Side-chain choices in a minibinder against an NAD(P)-binding domain

The site on this NAD(P)-binding domain-containing protein posed a mixed chemical problem. Aromatic and aliphatic side chains lay among polar residues and loops with exposed backbone, so a binder had to cover nonpolar surface while compensating for the water it displaced from polar groups. Nothing was tested at the bench, and all structures and binding effects described here are computed predictions.

The target sequence was: MQRIAIIGGTGMTGQCAVDYALEKGLTVRLLYRTEATVPERFKSKVQLVQGDVTNYEDVKRLIEGVDGVSVILGTRNKLEATTELSQGTENLIKAMKEAKLSKFSIVMSSFLLRSLNEVPAVFHRLNEEHQRMLDLTKASGLEYIAILPPHIADEPASGYTVTHDEAPGRLVSKFDLGKFIIESLDQPEHYGKVCGIAKAVPKTA

The starting 72-residue minibinder was: MSEREREIRERWEALTPAEKAAARKLLREARARMKGNGNPEDVFMDVVERLKKKMPEIKFSKKFIDLVGDLL

Each variant was built on and compared with the best design so far, called the template. Substitutions always refer to the binder.

F44D replaced a helix 3 phenylalanine that rested against target P120 and F123. The variant ranked worse and could not be placed reliably on the target. Aspartate probably suited this nonpolar patch poorly, bringing a charge where there had been a ring.

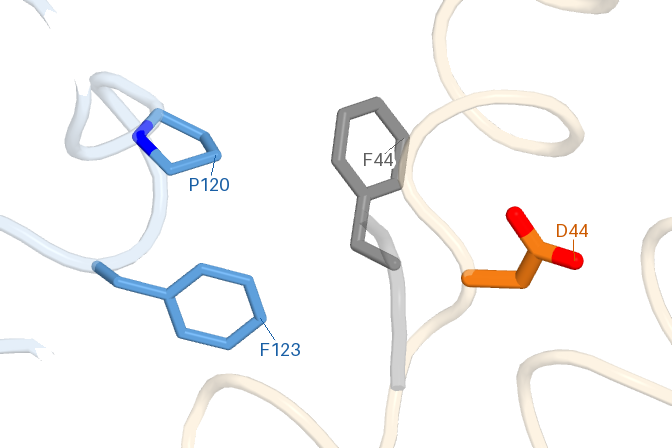
F44D beside target P120 and F123, with the old side chain in gray, the new one in orange and target residues in blue. These views use one predicted model apiece and draw its polar contacts as dashes; the text follows the consensus of the predictions, so the two can differ.

L72M changed the binder's last residue, which lay against target L79 and F123. A weaker binder was expected, and no dependable bound arrangement emerged. Branched leucine may have fitted this edge better than the more flexible methionine.

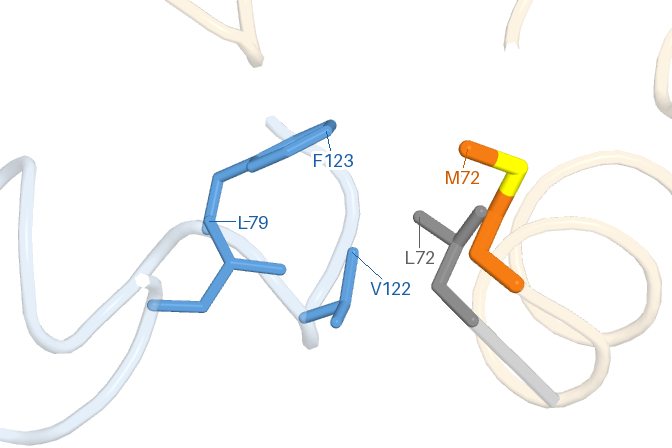
L72M with target L79, V122 and F123.

N39H altered a loop asparagine that hydrogen-bonded to the backbone of target M108 and touched S109. The ranking hardly moved. Histidine kept the backbone bond and leaned on target I152, apparently an even exchange, and the template retained asparagine.

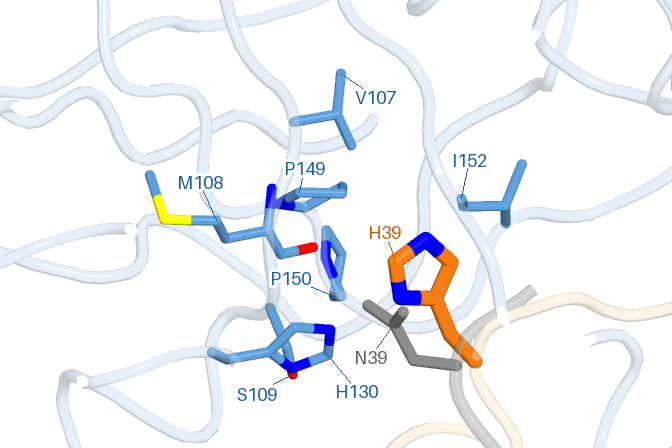
N39H among target residues including M108, S109 and I152.

D66S shortened a helix 4 residue that hydrogen-bonded to the backbone of target A121. This variant ranked worse, and its position on the target was uncertain. Serine may have lacked the reach or charge to hold that backbone as a carboxylate could.

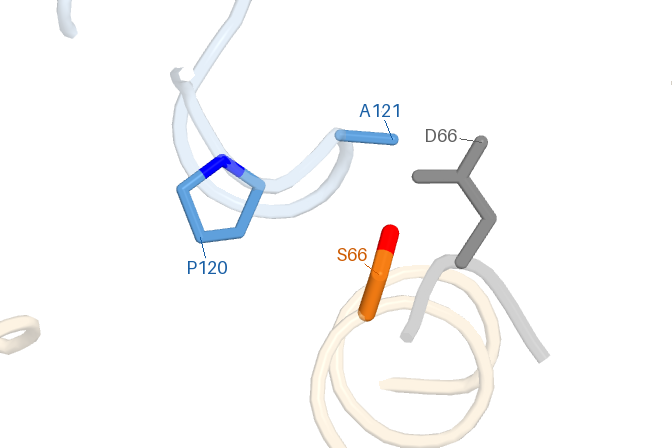
D66S near target P120 and A121.

K35T replaced a loop lysine that only grazed target N77. Predicted binding was about the same. Threonine was just as peripheral, and a new contact between binder E41 and target L126 brought no evident benefit. The starting design remained the template.

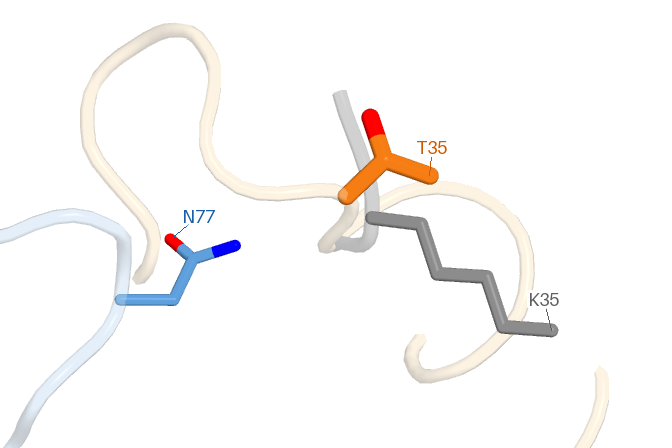
K35T beside target N77.

V43S exchanged a helix 3 valine that made marginal contact with target H151. The variant was expected to be a far stronger binder and became the template. Serine sat against H151 and hydrogen-bonded to it. The preceding binder loop also gained hydrogen bonds to the target backbone, from N37 to I152 and from N39 to P149 and P150. The small hydroxyl side chain probably gave the histidine a polar partner while letting that loop settle into place.

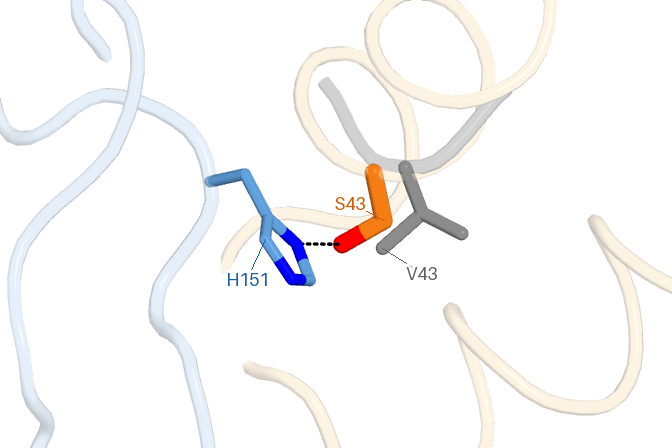
V43S beside target H151.

E41W, M45I and L72M were made together. In the template, E41 of helix 3 hydrogen-bonded to target S109 and H130 and lay against F111 and F123. Binder M45, a turn along, touched target F111 and P120, while binder L72 touched target F123. The combination ranked far worse. Tryptophan contacted target F111, V119, P120 and F123 without the hydrogen bonds, isoleucine only brushed target R170, and methionine found no lasting contact. Binder N39 also lost its bond to target M108, and binder D42 its contact with target F111. Lost polar bonds and disturbed packing were both plausible causes, but the drop could not be assigned to one substitution.

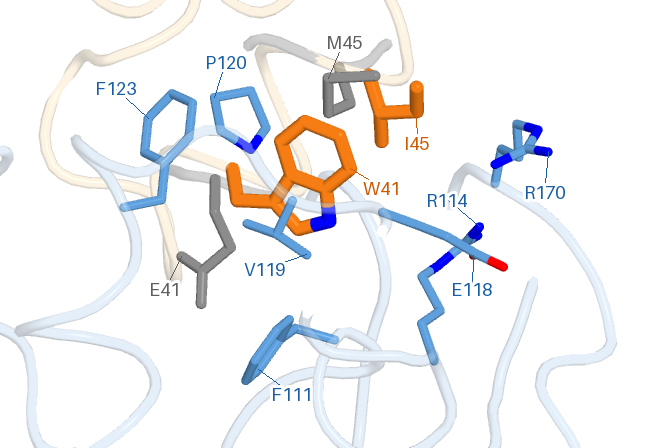
E41W and M45I with target residues including F111, V119, P120, F123 and R170.

R33H changed a helix 2 arginine that lay along target H151 and hydrogen-bonded to it. The prediction was for a much weaker binder, with no reliable placement. A short, rigid ring may have been awkward here, though there were no new contacts to confirm this.

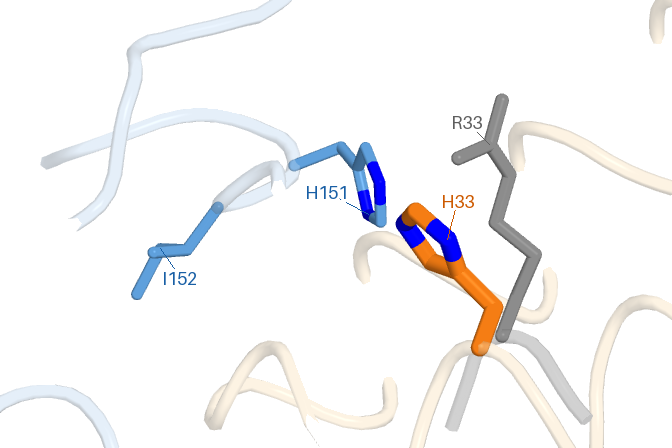
R33H, laid onto the template's pose, with target H151 and I152.

G38E added a side chain at a loop position that had no persistent contact with the target. It ranked better and was carried forward with V43S. Glutamate hydrogen-bonded to the backbone of target M12, T13 and G14 and to the T13 side chain, and it nestled against target M12, T13 and I72. Binder E41 also gained contact with target L126. Glycine-rich turns at the start of a helix often hold phosphate through their backbone NH groups, and the carboxylate plausibly used the same chemistry.

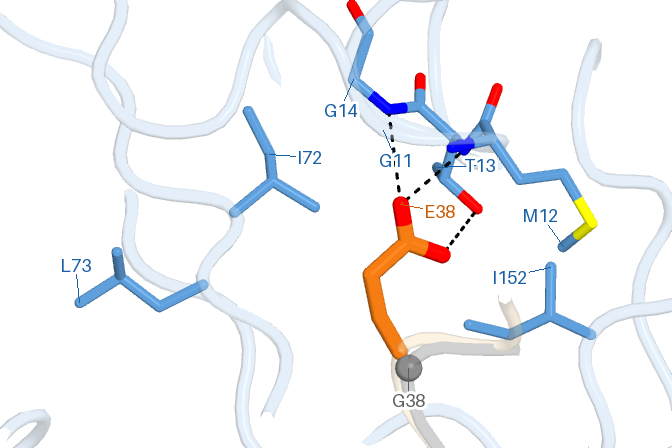
G38E with target residues including M12, T13, G14 and I72.

R33K returned to the arginine that touched and hydrogen-bonded to target H151. This variant ranked level with the template and was not kept. Lysine preserved the contact without the hydrogen bond, suggesting that the bond was dispensable and that histidine's earlier penalty had another cause, perhaps its shape.

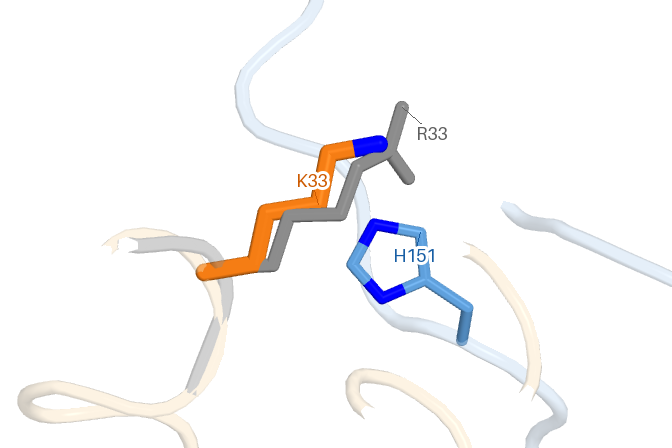
R33K beside target H151.

R33A, E41A and D46F came as a set. Binder R33 was bonded to target H151, while binder E41 touched target F111, F123 and L126 and hydrogen-bonded to H130. Binder D46, in helix 3, met target H151 and formed a salt bridge with R170. Expected binding was essentially unchanged, so the template stood. A33 scarcely reached target H151, A41 still touched target F111 and F123, and F46 spread over target H151, R170 and L171. The added packing may have offset the lost polar interactions, or each change may have mattered little.

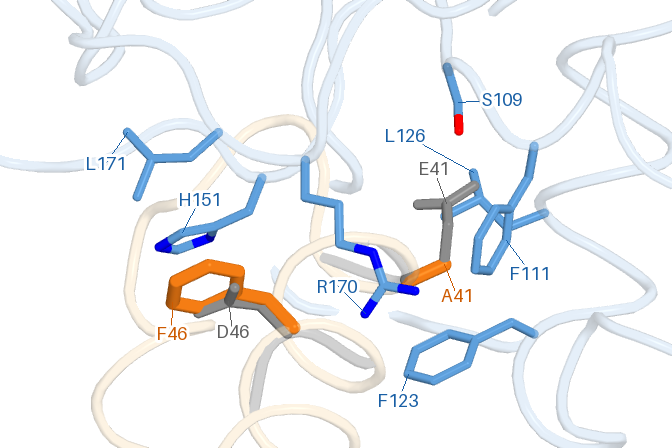
E41A and D46F with target residues including F111, F123, H151, R170 and L171.

K62M replaced a helix 4 lysine that skimmed target N117, V119, P120 and A121. It ranked about the same and was set aside. Methionine made similarly faint contacts with target N117 through P120, and binder E38 lost its bond to target G14. Position 62 seemed too loosely engaged for its charge to matter much.

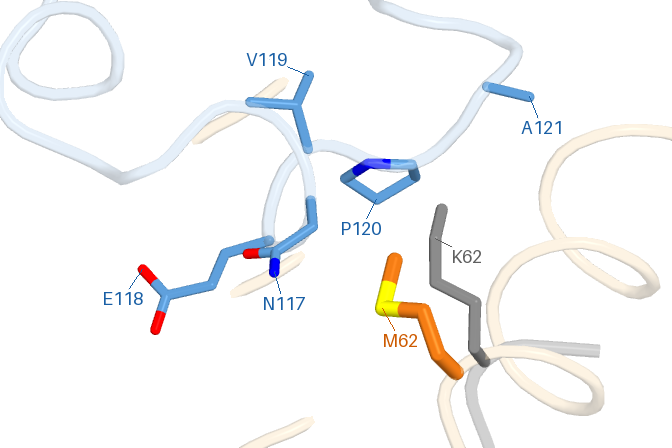
K62M alongside target N117 through A121.

D46P substituted the aspartate that touched target H151 and paired with R170. A far weaker binder was predicted, and its bound position could not be established. Because the salt bridge had already been removed without net cost in the set containing D46F, the likelier cause was proline itself, which lacks a backbone NH and could have distorted helix 3.

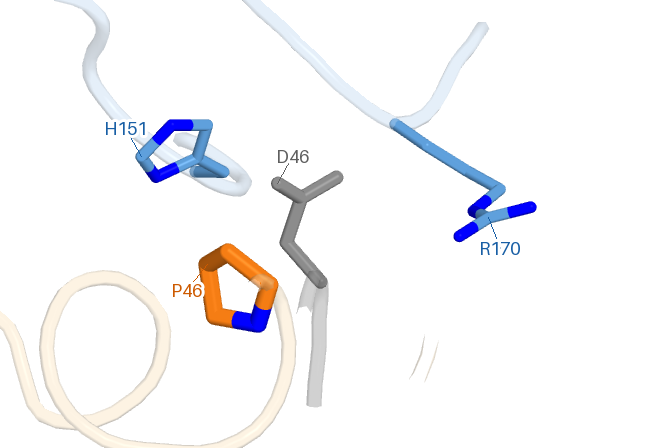
D46P with target H151 and R170.

N37D put a charge on the loop residue that hydrogen-bonded to the backbone of target I152. The ranking held steady, and asparagine stayed. Aspartate only brushed target N77, H151 and I152. Elsewhere, binder P40 and L72 gained contact with target F123 and binder K62 bonded to the backbone of target N117, while binder E38 and D42 lost some contacts. These shifts may have cancelled out.

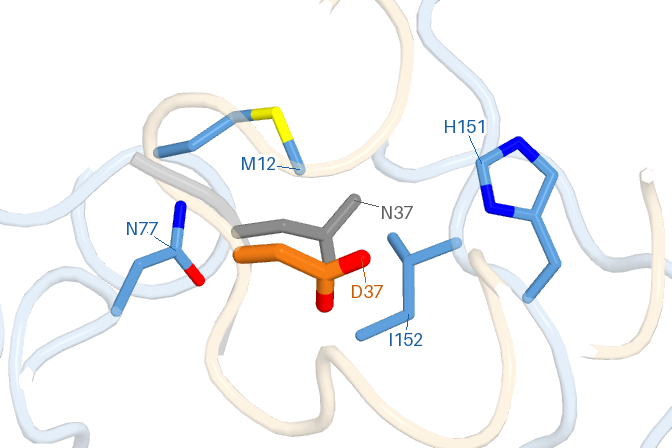
N37D among target M12, N77, H151 and I152.

R33A, D46F and I65K were combined next. Binder R33 was bonded to target H151, binder D46 engaged target H151 and R170, and I65 in binder helix 4 rested on target P120. The variant ranked better, and all three substitutions entered the template. K65 lay against target E118, forming a salt bridge and a hydrogen bond to its backbone. F46 again covered target H151, R170 and L171, and A33 made little contact. Binder P40 and M45 gained contacts with target F123 and E118, respectively, while binder E38 picked up target L73 but lost its bonds to M12 and G14. The earlier set with R33A and D46F had also removed E41, so the advantage could have come from adding lysine, keeping that glutamate, or both.

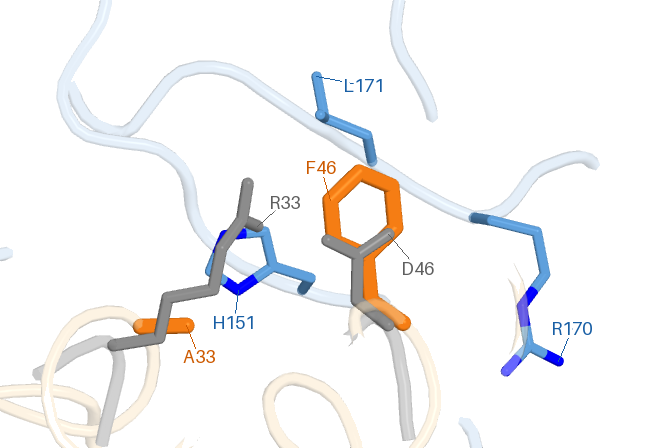
D46F and R33A with target H151, R170 and L171.

K35L changed the loop lysine, which now lightly touched target M12 and N77. No appreciable change in binding was predicted, and lysine was retained. Leucine made the same glancing contacts, suggesting, as threonine had, that this position contributed little.

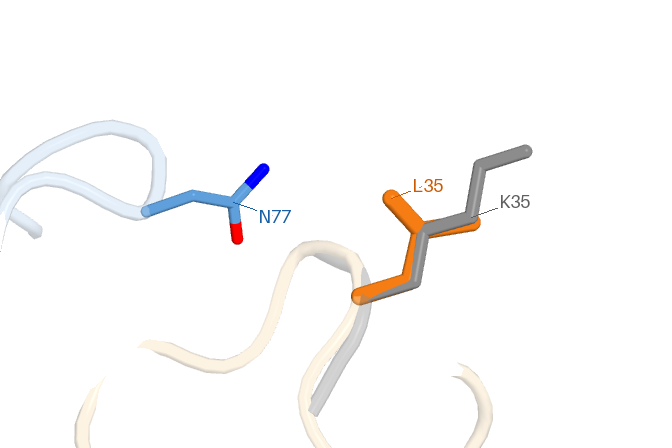
K35L beside target N77.

The best design overall carried R33A, G38E, V43S, D46F and I65K. It ranked far better than the start, and its interface was modelled with confidence.

Its sequence was: MSEREREIRERWEALTPAEKAAARKLLREARAAMKGNENPEDSFMFVVERLKKKMPEIKFSKKFKDLVGDLL

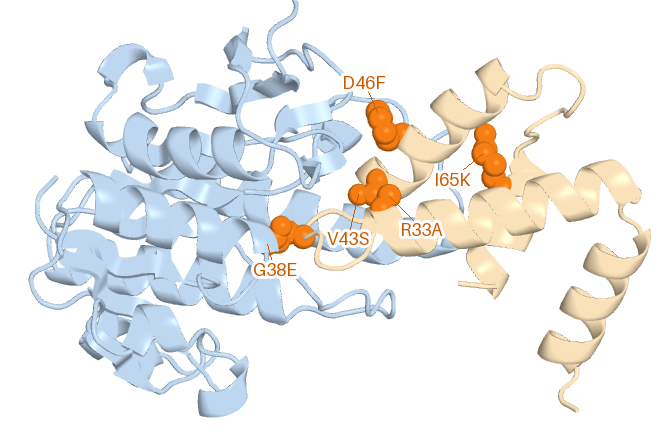
The final complex, with the target in pale blue, the binder in pale orange and side chains that differ from the start as orange spheres.

The predictions favored an interface carried by binder helix 3 and the loop before it. The clearest preferences were for a small hydrogen-bonding residue at 43, facing target H151, and a carboxylate at 38, facing the target backbone around T13. Nearby, binder N37 and N39 bonded to the backbone of target P149, P150 and I152, while binder E41 and D42 supplied polar partners for target S109, S110 and H130. Nonpolar binder residues P40, F44, M45 and L72 covered the target patch around F111, P120 and F123, and binder D66 held the backbone of target A121. An aromatic ring at 46 over target H151, R170 and L171 and a lysine at 65 beside target E118 were favored only as part of a combination.

The predictions argued against aspartate at 44, serine at 66, methionine at 72, histidine at 33, proline at 46, and the set of E41W, M45I and L72M. Binder positions 35 and 62 tolerated the replacements tried, as did 37 and 39, where only polar alternatives were examined.